The target was a DUF1653 domain-containing protein from Bacillota.

Target sequence: MSNEIKVQRPYRHFKGNLYYVHSIVKHSETGEELVSYQMLYPPYDMYVRPLKMFQEKVEEGREDNITNQVYRFELYTGK

Starting nanobody, numbered sequentially along the chain: QVQLVESGGGLVQAGGSLRLSCAASGDDVSDFAMGWYRQAPGKQRELVAAIESDGSTEYGDFVKGRFTISRGNAKNTVYLQMNSLSVEDTAVYYCAAGVYFEGRFIAFWWGQGTQVTVSS

Structure prediction before any mutation:
Amino acid sequence: MSNEIKVQRPYRHFKGNLYYVHSIVKHSETGEELVSYQMLYPPYDMYVRPLKMFQEKVEEGREDNITNQVYRFELYTGK
Amino acid sequence: QVQLVESGGGLVQAGGSLRLSCAASGDDVSDFAMGWYRQAPGKQRELVAAIESDGSTEYGDFVKGRFTISRGNAKNTVYLQMNSLSVEDTAVYYCAAGVYFEGRFIAFWWGQGTQVTVSS
């Protein structure tokens, strides 16, 4: 089913680090949707990632899935 | 989009009290932590108080029991009761919302601030 990405919200990567999703933008030449997001820890770098890749599930059997998440990035509220 | 709006700032004499309020609108923030930061001219912004969605609180060391943070029943409003104010409490007070992560309040939504001025 869909893993809709909410902008202007924090997300936790399955390895445990927090990011803030700013926006979804389009690649000007290909039309591909990209998620613009930022580390919520030093050095606070900005990144883009294809929306479809941002929405992917964690591969089965990953030992570094320390959060036991289904999706590589999940909305985080502190729970 | 979350919007945080502060109120209750103003001028007060040393020893006096103020109550700050902050209301969230545009989206529901009841699952997030809320809090207050302050910044005096030429100083770094510093945490005054924060409150989690479960009611757990944290205070900056300088508060020394003088301030109390609380949260409205719907959890989209936060209050700061400030007692025994001194001139050194003069600052712009910012409402903030965010999450606790690894024991730290990480704020990513901010209000525009309300001025608190304490005169001797």

All structures and binding effects here were predicted rather than measured, and they may be mistaken.

The first mutant carried V99Y/F101V in CDR3, and predicted affinity fell sharply against the starting nanobody, which served as the template, or best design so far. V99 had rested against target Y76 and T77, and F101 against target L18 and Y76. The mutant could not be placed reliably. Crowding at 99 and the loss of a ring at 101 were both plausible causes.

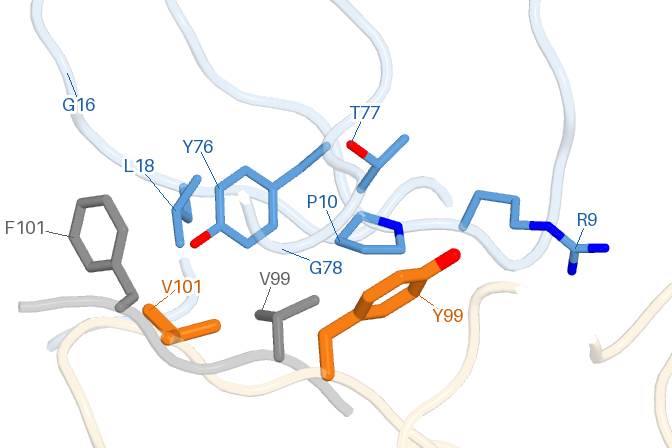
V99Y/F101V, with old side chains in gray, new ones in orange, and target residues including L18, Y76 and T77 in blue. Only one of the repeated predictions is pictured each time, with dashes for its possible hydrogen bonds; the text counts only contacts that most of the models share.

F108M/W109Y, further along CDR3, gave a predicted loss. F108 had covered target P10 and Y20, while W109 lay against target R9 and hydrogen-bonded to target Y20. The new contacts were uncertain, but tyrosine places its hydrogen-bond donor differently from tryptophan and may have been unable to do both jobs.

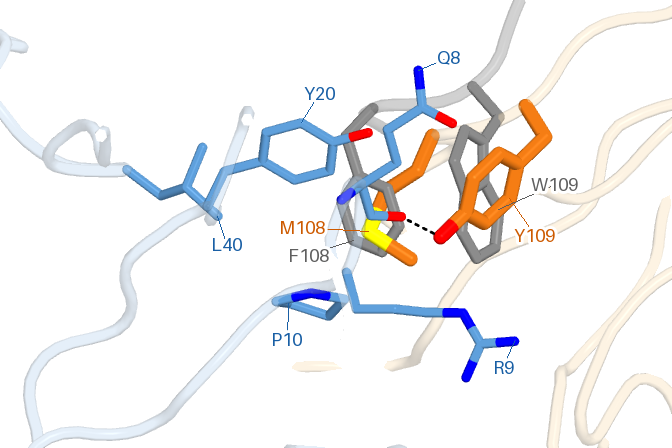
F108M/W109Y beside target R9, P10, Y20 and L40.

F32V/F101L was strongly disfavored by the calculation. In CDR1, F32 had met target P10 and T77, and no dependable binding arrangement emerged for the mutant. Both replacements kept hydrophobic character while giving up a ring, suggesting that hydrophobicity alone was insufficient at one or both positions.

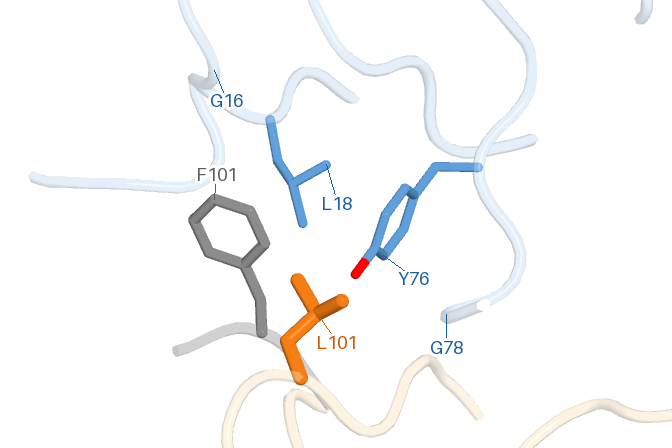
F101L overlaid on the template's pose, near target G16, L18, Y76 and G78.

With V99E/F101Y, predicted affinity decreased. A charge and a hydroxyl were introduced where two nonpolar side chains had met target L18, Y76 and T77. Polar groups are costly to remove from water unless they find partners, which may have mattered, although the mutant's geometry was too uncertain to tell.

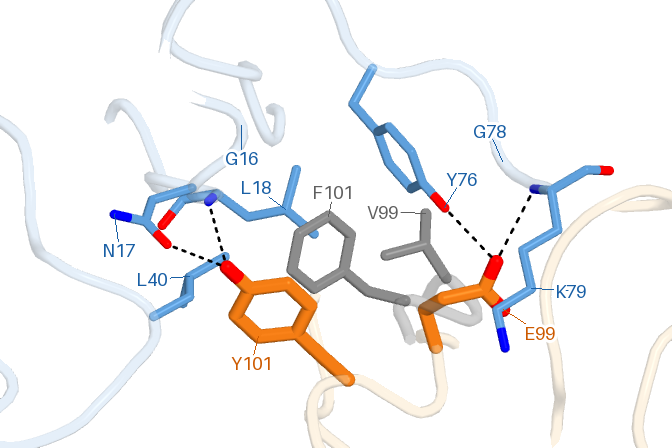
V99E/F101Y with target N17, L18, L40 and Y76.

D31T/V99H brought a large predicted loss. Both original residues had touched target T77, and V99 also met target Y76. The modelled complex was unreliable, so it remained an inference that the larger, more polar histidine fitted valine's space poorly. The CDR1 replacement could also have contributed.

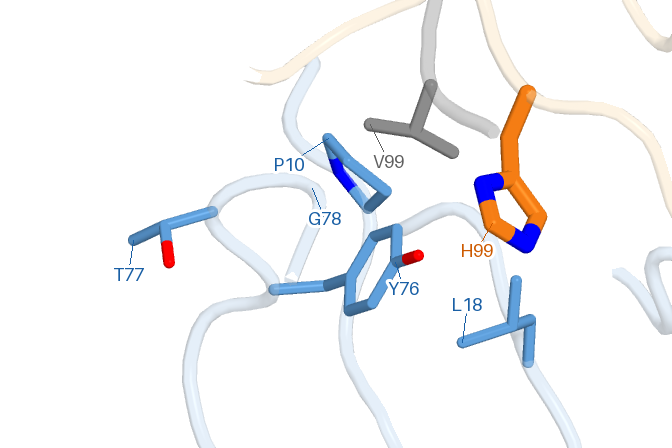
V99H among target P10, L18, Y76 and T77.

For F101M/I106L, predicted affinity fell steeply. The binder's I106 had only grazed target L18 and L40, whereas F101 sat firmly against target L18 and Y76. No trustworthy new contacts were available, but exchanging that rigid ring for a flexible chain seemed the likelier cause.

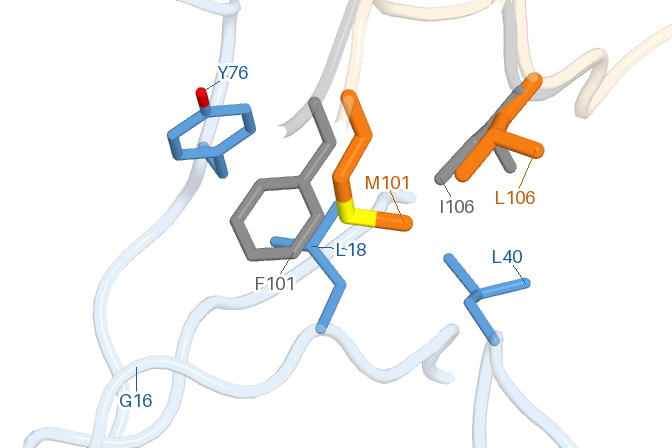
F101M/I106L superimposed on the template's pose, with target L18, L40 and Y76.

With F32Y/E102R, predicted affinity rose, and this mutant became the template. Y32 retained the ring contacts with target P10 and T77. In CDR3, E102 had lacked a lasting partner, while R102 brushed target G16 and N17. Arginine's reach or its opposite charge may have helped, but such light contact did not clearly explain the gain.

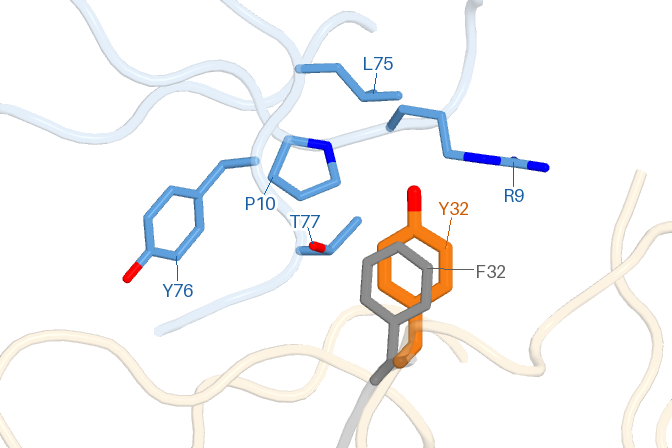
F32Y beside target R9, P10, Y76 and T77.

D31L/V99M was heavily disfavored by the calculation. In the new template, D31 only skimmed target T77, but V99 nestled against target P10, Y76 and T77. The mutant had no well-defined placement. Methionine may have been too long for this site, or leucine poorly suited to the interface edge.

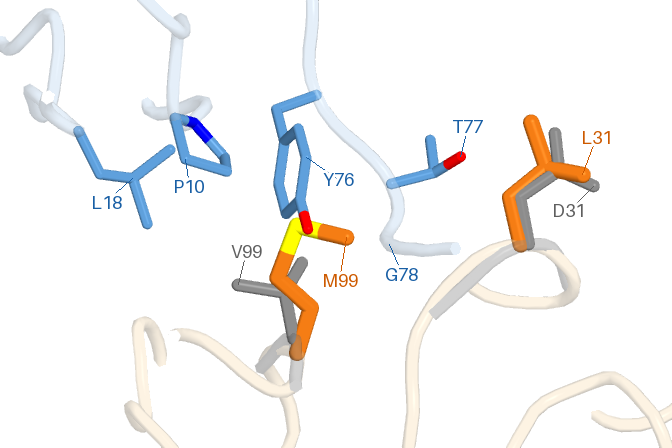
D31L/V99M laid over the template's pose, near target P10, Y76 and T77.

F108M/W109Q decreased predicted affinity greatly. It removed the phenylalanine ring from target P10 and Y20 and the indole from target R9, leaving the binding geometry unresolved. Glutamine could in principle donate a hydrogen bond to target Y20, but it lacks a broad face to lay against arginine, a possible reason for the loss.

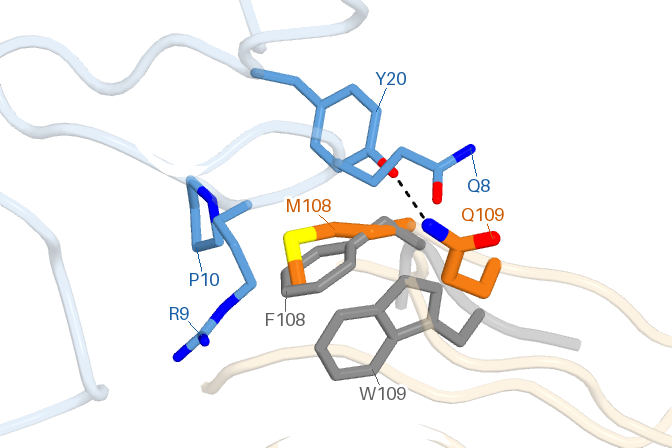
F108M/W109Q with target Q8, R9, P10 and Y20.

D31S/Y32F produced a predicted gain. Where D31 had skimmed target T77, S31 lay against target G78 and made a backbone-to-backbone hydrogen bond with target K79. The restored F32 kept target P10 and T77 and added Y76 and G78. CDR3 contacts shifted too: V99 traded target T77 for L18, F101 traded target Y76 for Y41, and R102 hydrogen-bonded to target N17. A small, neutral serine may have let CDR1 approach the target's C-terminal tail, though its effect was not isolated. The template now differed from the start by D31S/E102R.

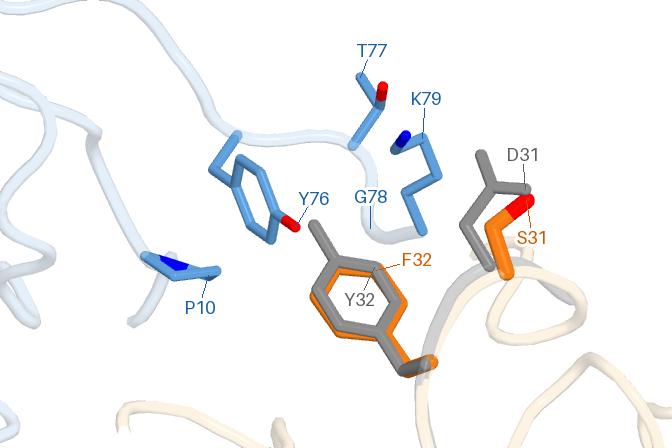
D31S/Y32F near target P10, T77, G78 and K79, with the previous binder overlaid on the new pose.

For D27Y/S53R, predicted affinity fell a long way. D27 in CDR1 had formed a salt bridge with target R9, and S53 in CDR2 had lightly touched target K79. Although the mutant could not be positioned with confidence, charge offered a likely explanation: it lost an acid beside one basic residue and added a base beside another.

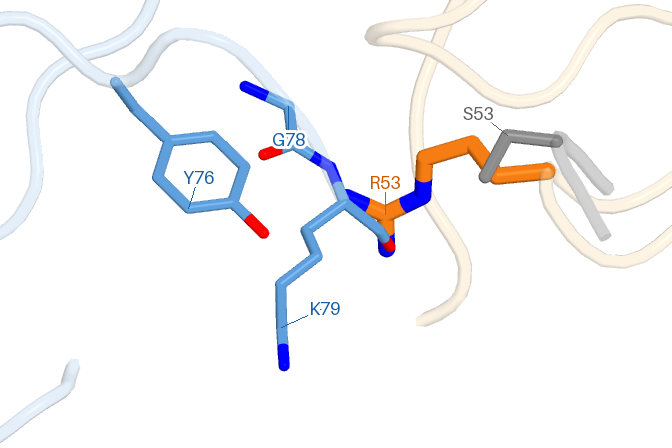
S53R placed on the template's pose, beside target Y76, G78 and K79.

F32Y/F108L was favored by the calculation. L108 met the same target residues as phenylalanine had, P10, Y20 and L40, so a ring appeared unnecessary there. Y32 kept target P10 and T77, gave up Y76 and G78, and reached R9. Elsewhere, binder D27 and D28 gained salt bridges to target K6, and framework Q1 met target Q8, while S31 let go of target G78 and K79, and V99 of target L18. The added charge pairs may have outweighed those losses, but neither replacement could be credited alone. Both joined S31 and R102 in the template.

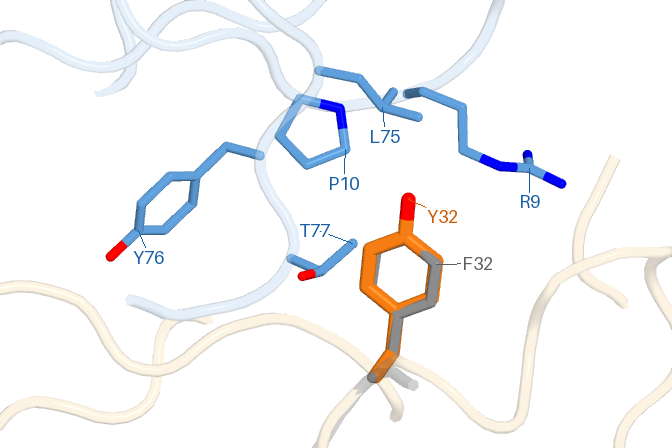
F32Y with target R9, P10, Y76 and T77, the previous binder superimposed on the new pose.

V99S/F101Y led to a large predicted loss. The template's V99 and F101 flanked target Y76, also touching target T77 and L18 respectively. No reliable arrangement was found for the mutant. Both replacements added hydroxyls and serine also gave up carbon surface, probably weakening a largely nonpolar contact.

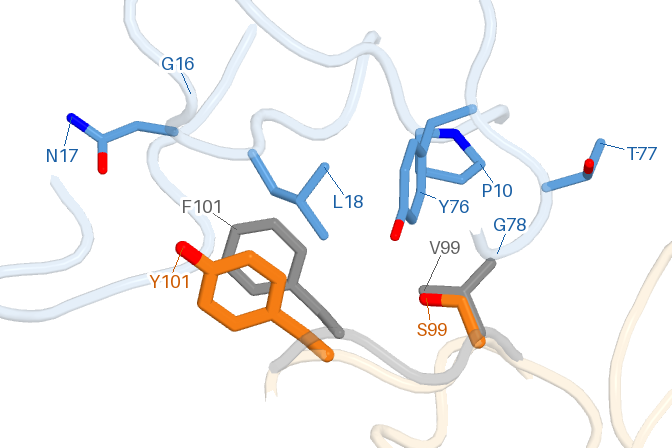
V99S/F101Y overlaid on the template's pose, among target P10, L18, Y76 and T77.

With Y32V/F101W, predicted affinity decreased sharply. Y32 had lain against target R9, P10 and T77, whereas V32 held no persistent contact. Salt bridges from binder D27 to target K6, and from D28 to target K6 and R9, also disappeared. W101 kept target L18 and Y76, added N17 and Y41, and hydrogen-bonded to the backbone of target G16. The richer contact at 101 apparently could not offset a loosened CDR1, though tryptophan may have carried its own cost.

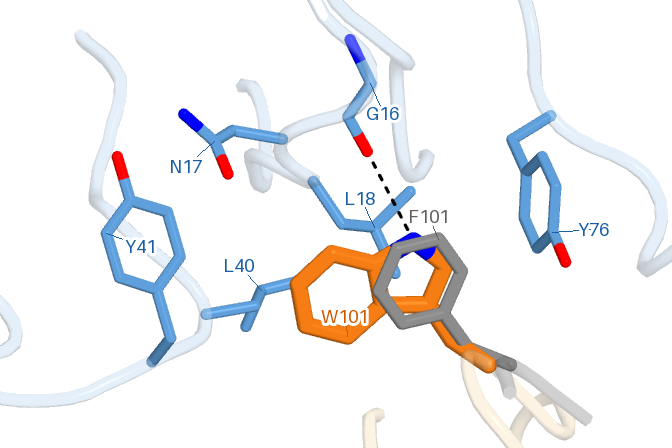
F101W beside target G16, N17, L18, Y41 and Y76.

D27L/L108M was strongly disfavored in the calculation. D27 had paired with target K6 and R9, which an uncharged leucine cannot do. At 108, a flexible chain replaced the branched one that had fitted target P10, Y20 and L40. The new interface was uncertain, but the missing charge was a reasonable suspect.

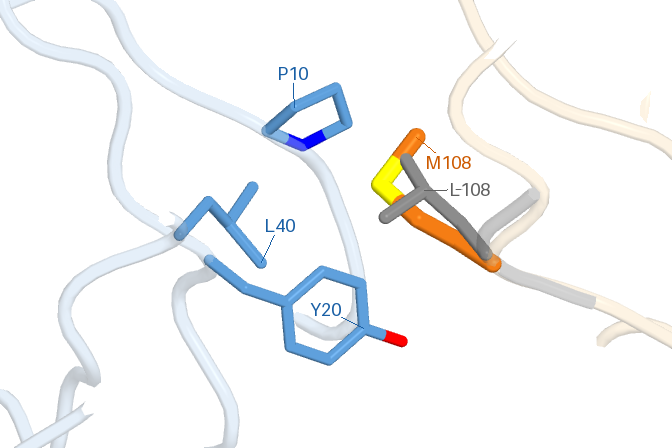
L108M with target P10, Y20 and L40.

V99T/F101M was followed by a steep fall in predicted affinity. Threonine nearly matches valine in shape, but it brought a hydroxyl to the position facing target Y76 and T77, while methionine removed the ring from target L18 and Y76. Without a credible model of the complex, the two effects could not be separated.

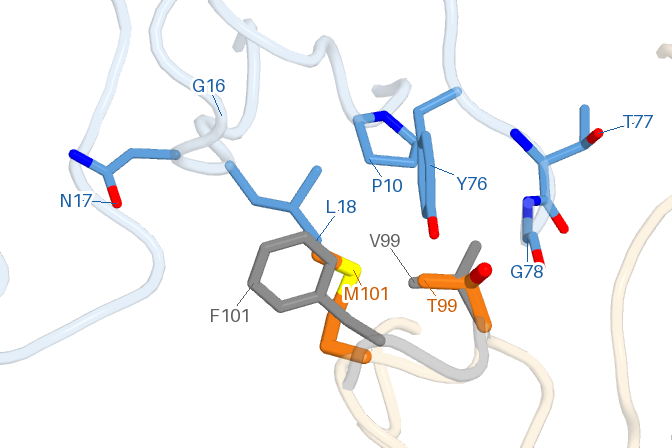
V99T/F101M laid onto the template's pose, near target L18, Y76 and T77.

Y100W/F101G lowered predicted affinity. Y100 had made a backbone hydrogen bond to target Y76, but W100 merely grazed target L18, and G101 kept neither of phenylalanine's contacts. Binder Y32 gained hydrogen bonds to target R9 and the backbone of Y76, and D28 reached target T77, while the salt bridges to target K6 and the packing against target Q8 were lost. The new CDR1 contacts may have partly cushioned the loss of CDR3 packing.

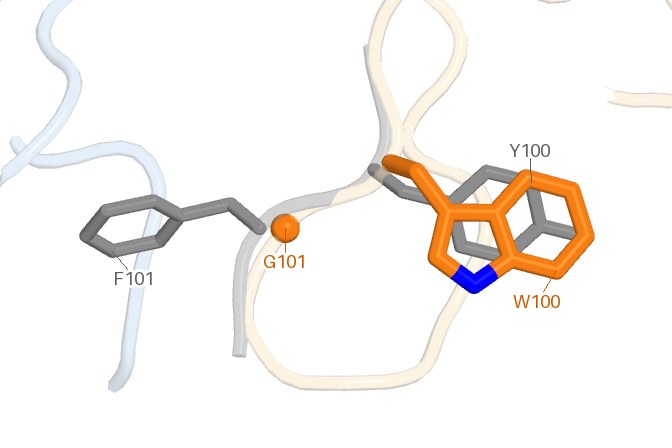
Y100W/F101G, with the template overlaid on the new pose and no target residue near enough to draw.

With F101R/W109Y, predicted affinity fell sharply. F101 had covered target L18 and Y76, and W109 had spanned target R9, P10 and Y20 while hydrogen-bonding to Y20. Where the new side chains would sit remained unclear. A charge probably suited the nonpolar patch at 101 poorly, and tyrosine may have been too small to replace the indole.

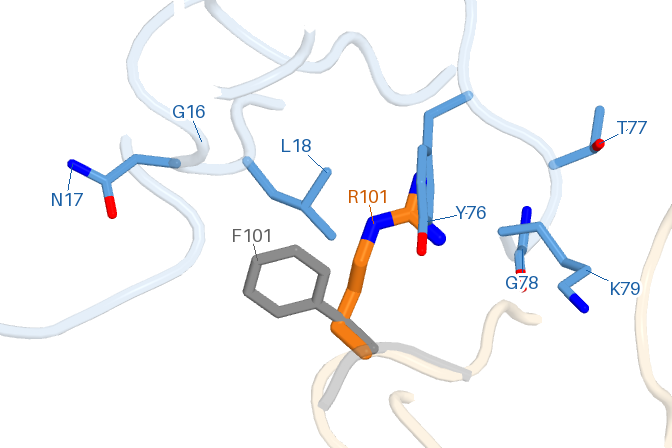
F101R superimposed on the template's pose, near target G16, N17, L18 and Y76.

V99I/F101V gave a large predicted loss. I99 kept target Y76 but exchanged T77 for P10, and V101 touched target L40 instead of L18 and Y76. The salt bridges from binder D27 to target R9 and from D28 to target K6 were lost, as was Y32's packing against target R9. New contacts with target Y41, T77 and the Y76 backbone evidently did not compensate. Valine was probably too short to stand in for the ring at 101.

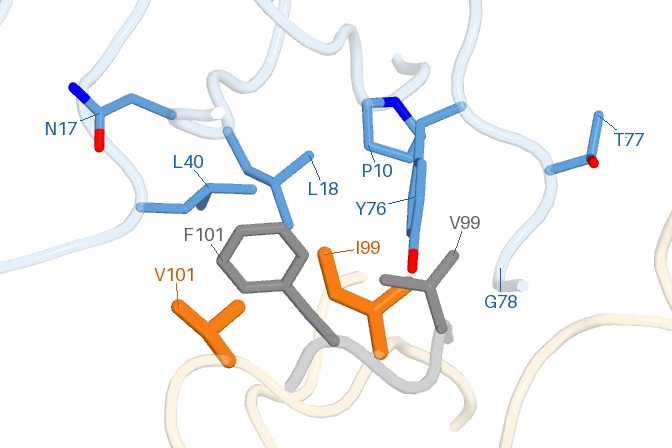
V99I/F101V among target P10, L18, L40, Y76 and T77.

The best design overall carried D31S/F32Y/E102R/F108L. It showed a large predicted gain over the starting nanobody, and its interface was modelled with confidence.

Final sequence: QVQLVESGGGLVQAGGSLRLSCAASGDDVSSYAMGWYRQAPGKQRELVAAIESDGSTEYGDFVKGRFTISRGNAKNTVYLQMNSLSVEDTAVYYCAAGVYFRGRFIALWWGQGTQVTVSS

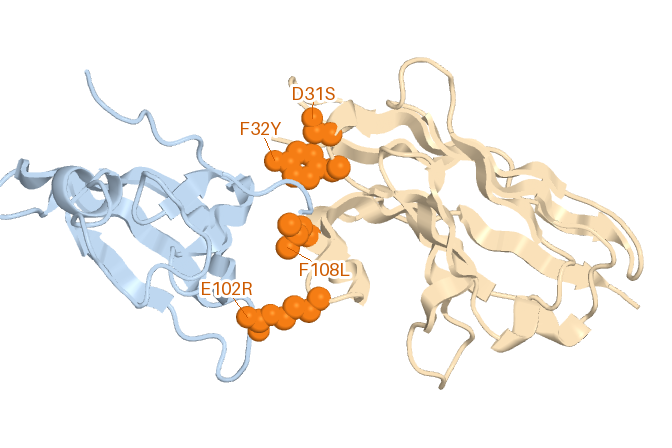
The whole final complex, with the target in pale blue, the binder in pale orange, and the side chains changed by D31S/F32Y/E102R/F108L as orange spheres.

The predictions favored a binder with a nonpolar CDR3 core. V99 and F101 covered target L18, Y76 and T77, supported by the backbone hydrogen bond between binder Y100 and target Y76. Every mutant that altered either was disfavored, which pointed to a compact hydrophobic side chain at 99 and phenylalanine at 101, although each replacement came paired with another. Over target R9, P10 and Y20, the calculation preferred tryptophan at 109 with leucine or phenylalanine at 108.

In CDR1, the favored designs had an aromatic ring at 32 against target P10 and T77, and acids at 27 and 28, which in the best design paired with target K6 and R9. Serine at 31 and arginine at 102 accompanied predicted gains, but their separate contributions were unknown. The predictions argued against polar or bulkier residues at 99, giving up the rings at 32 and 101, shrinking W109, placing methionine at 108, and removing the negative charge at 27.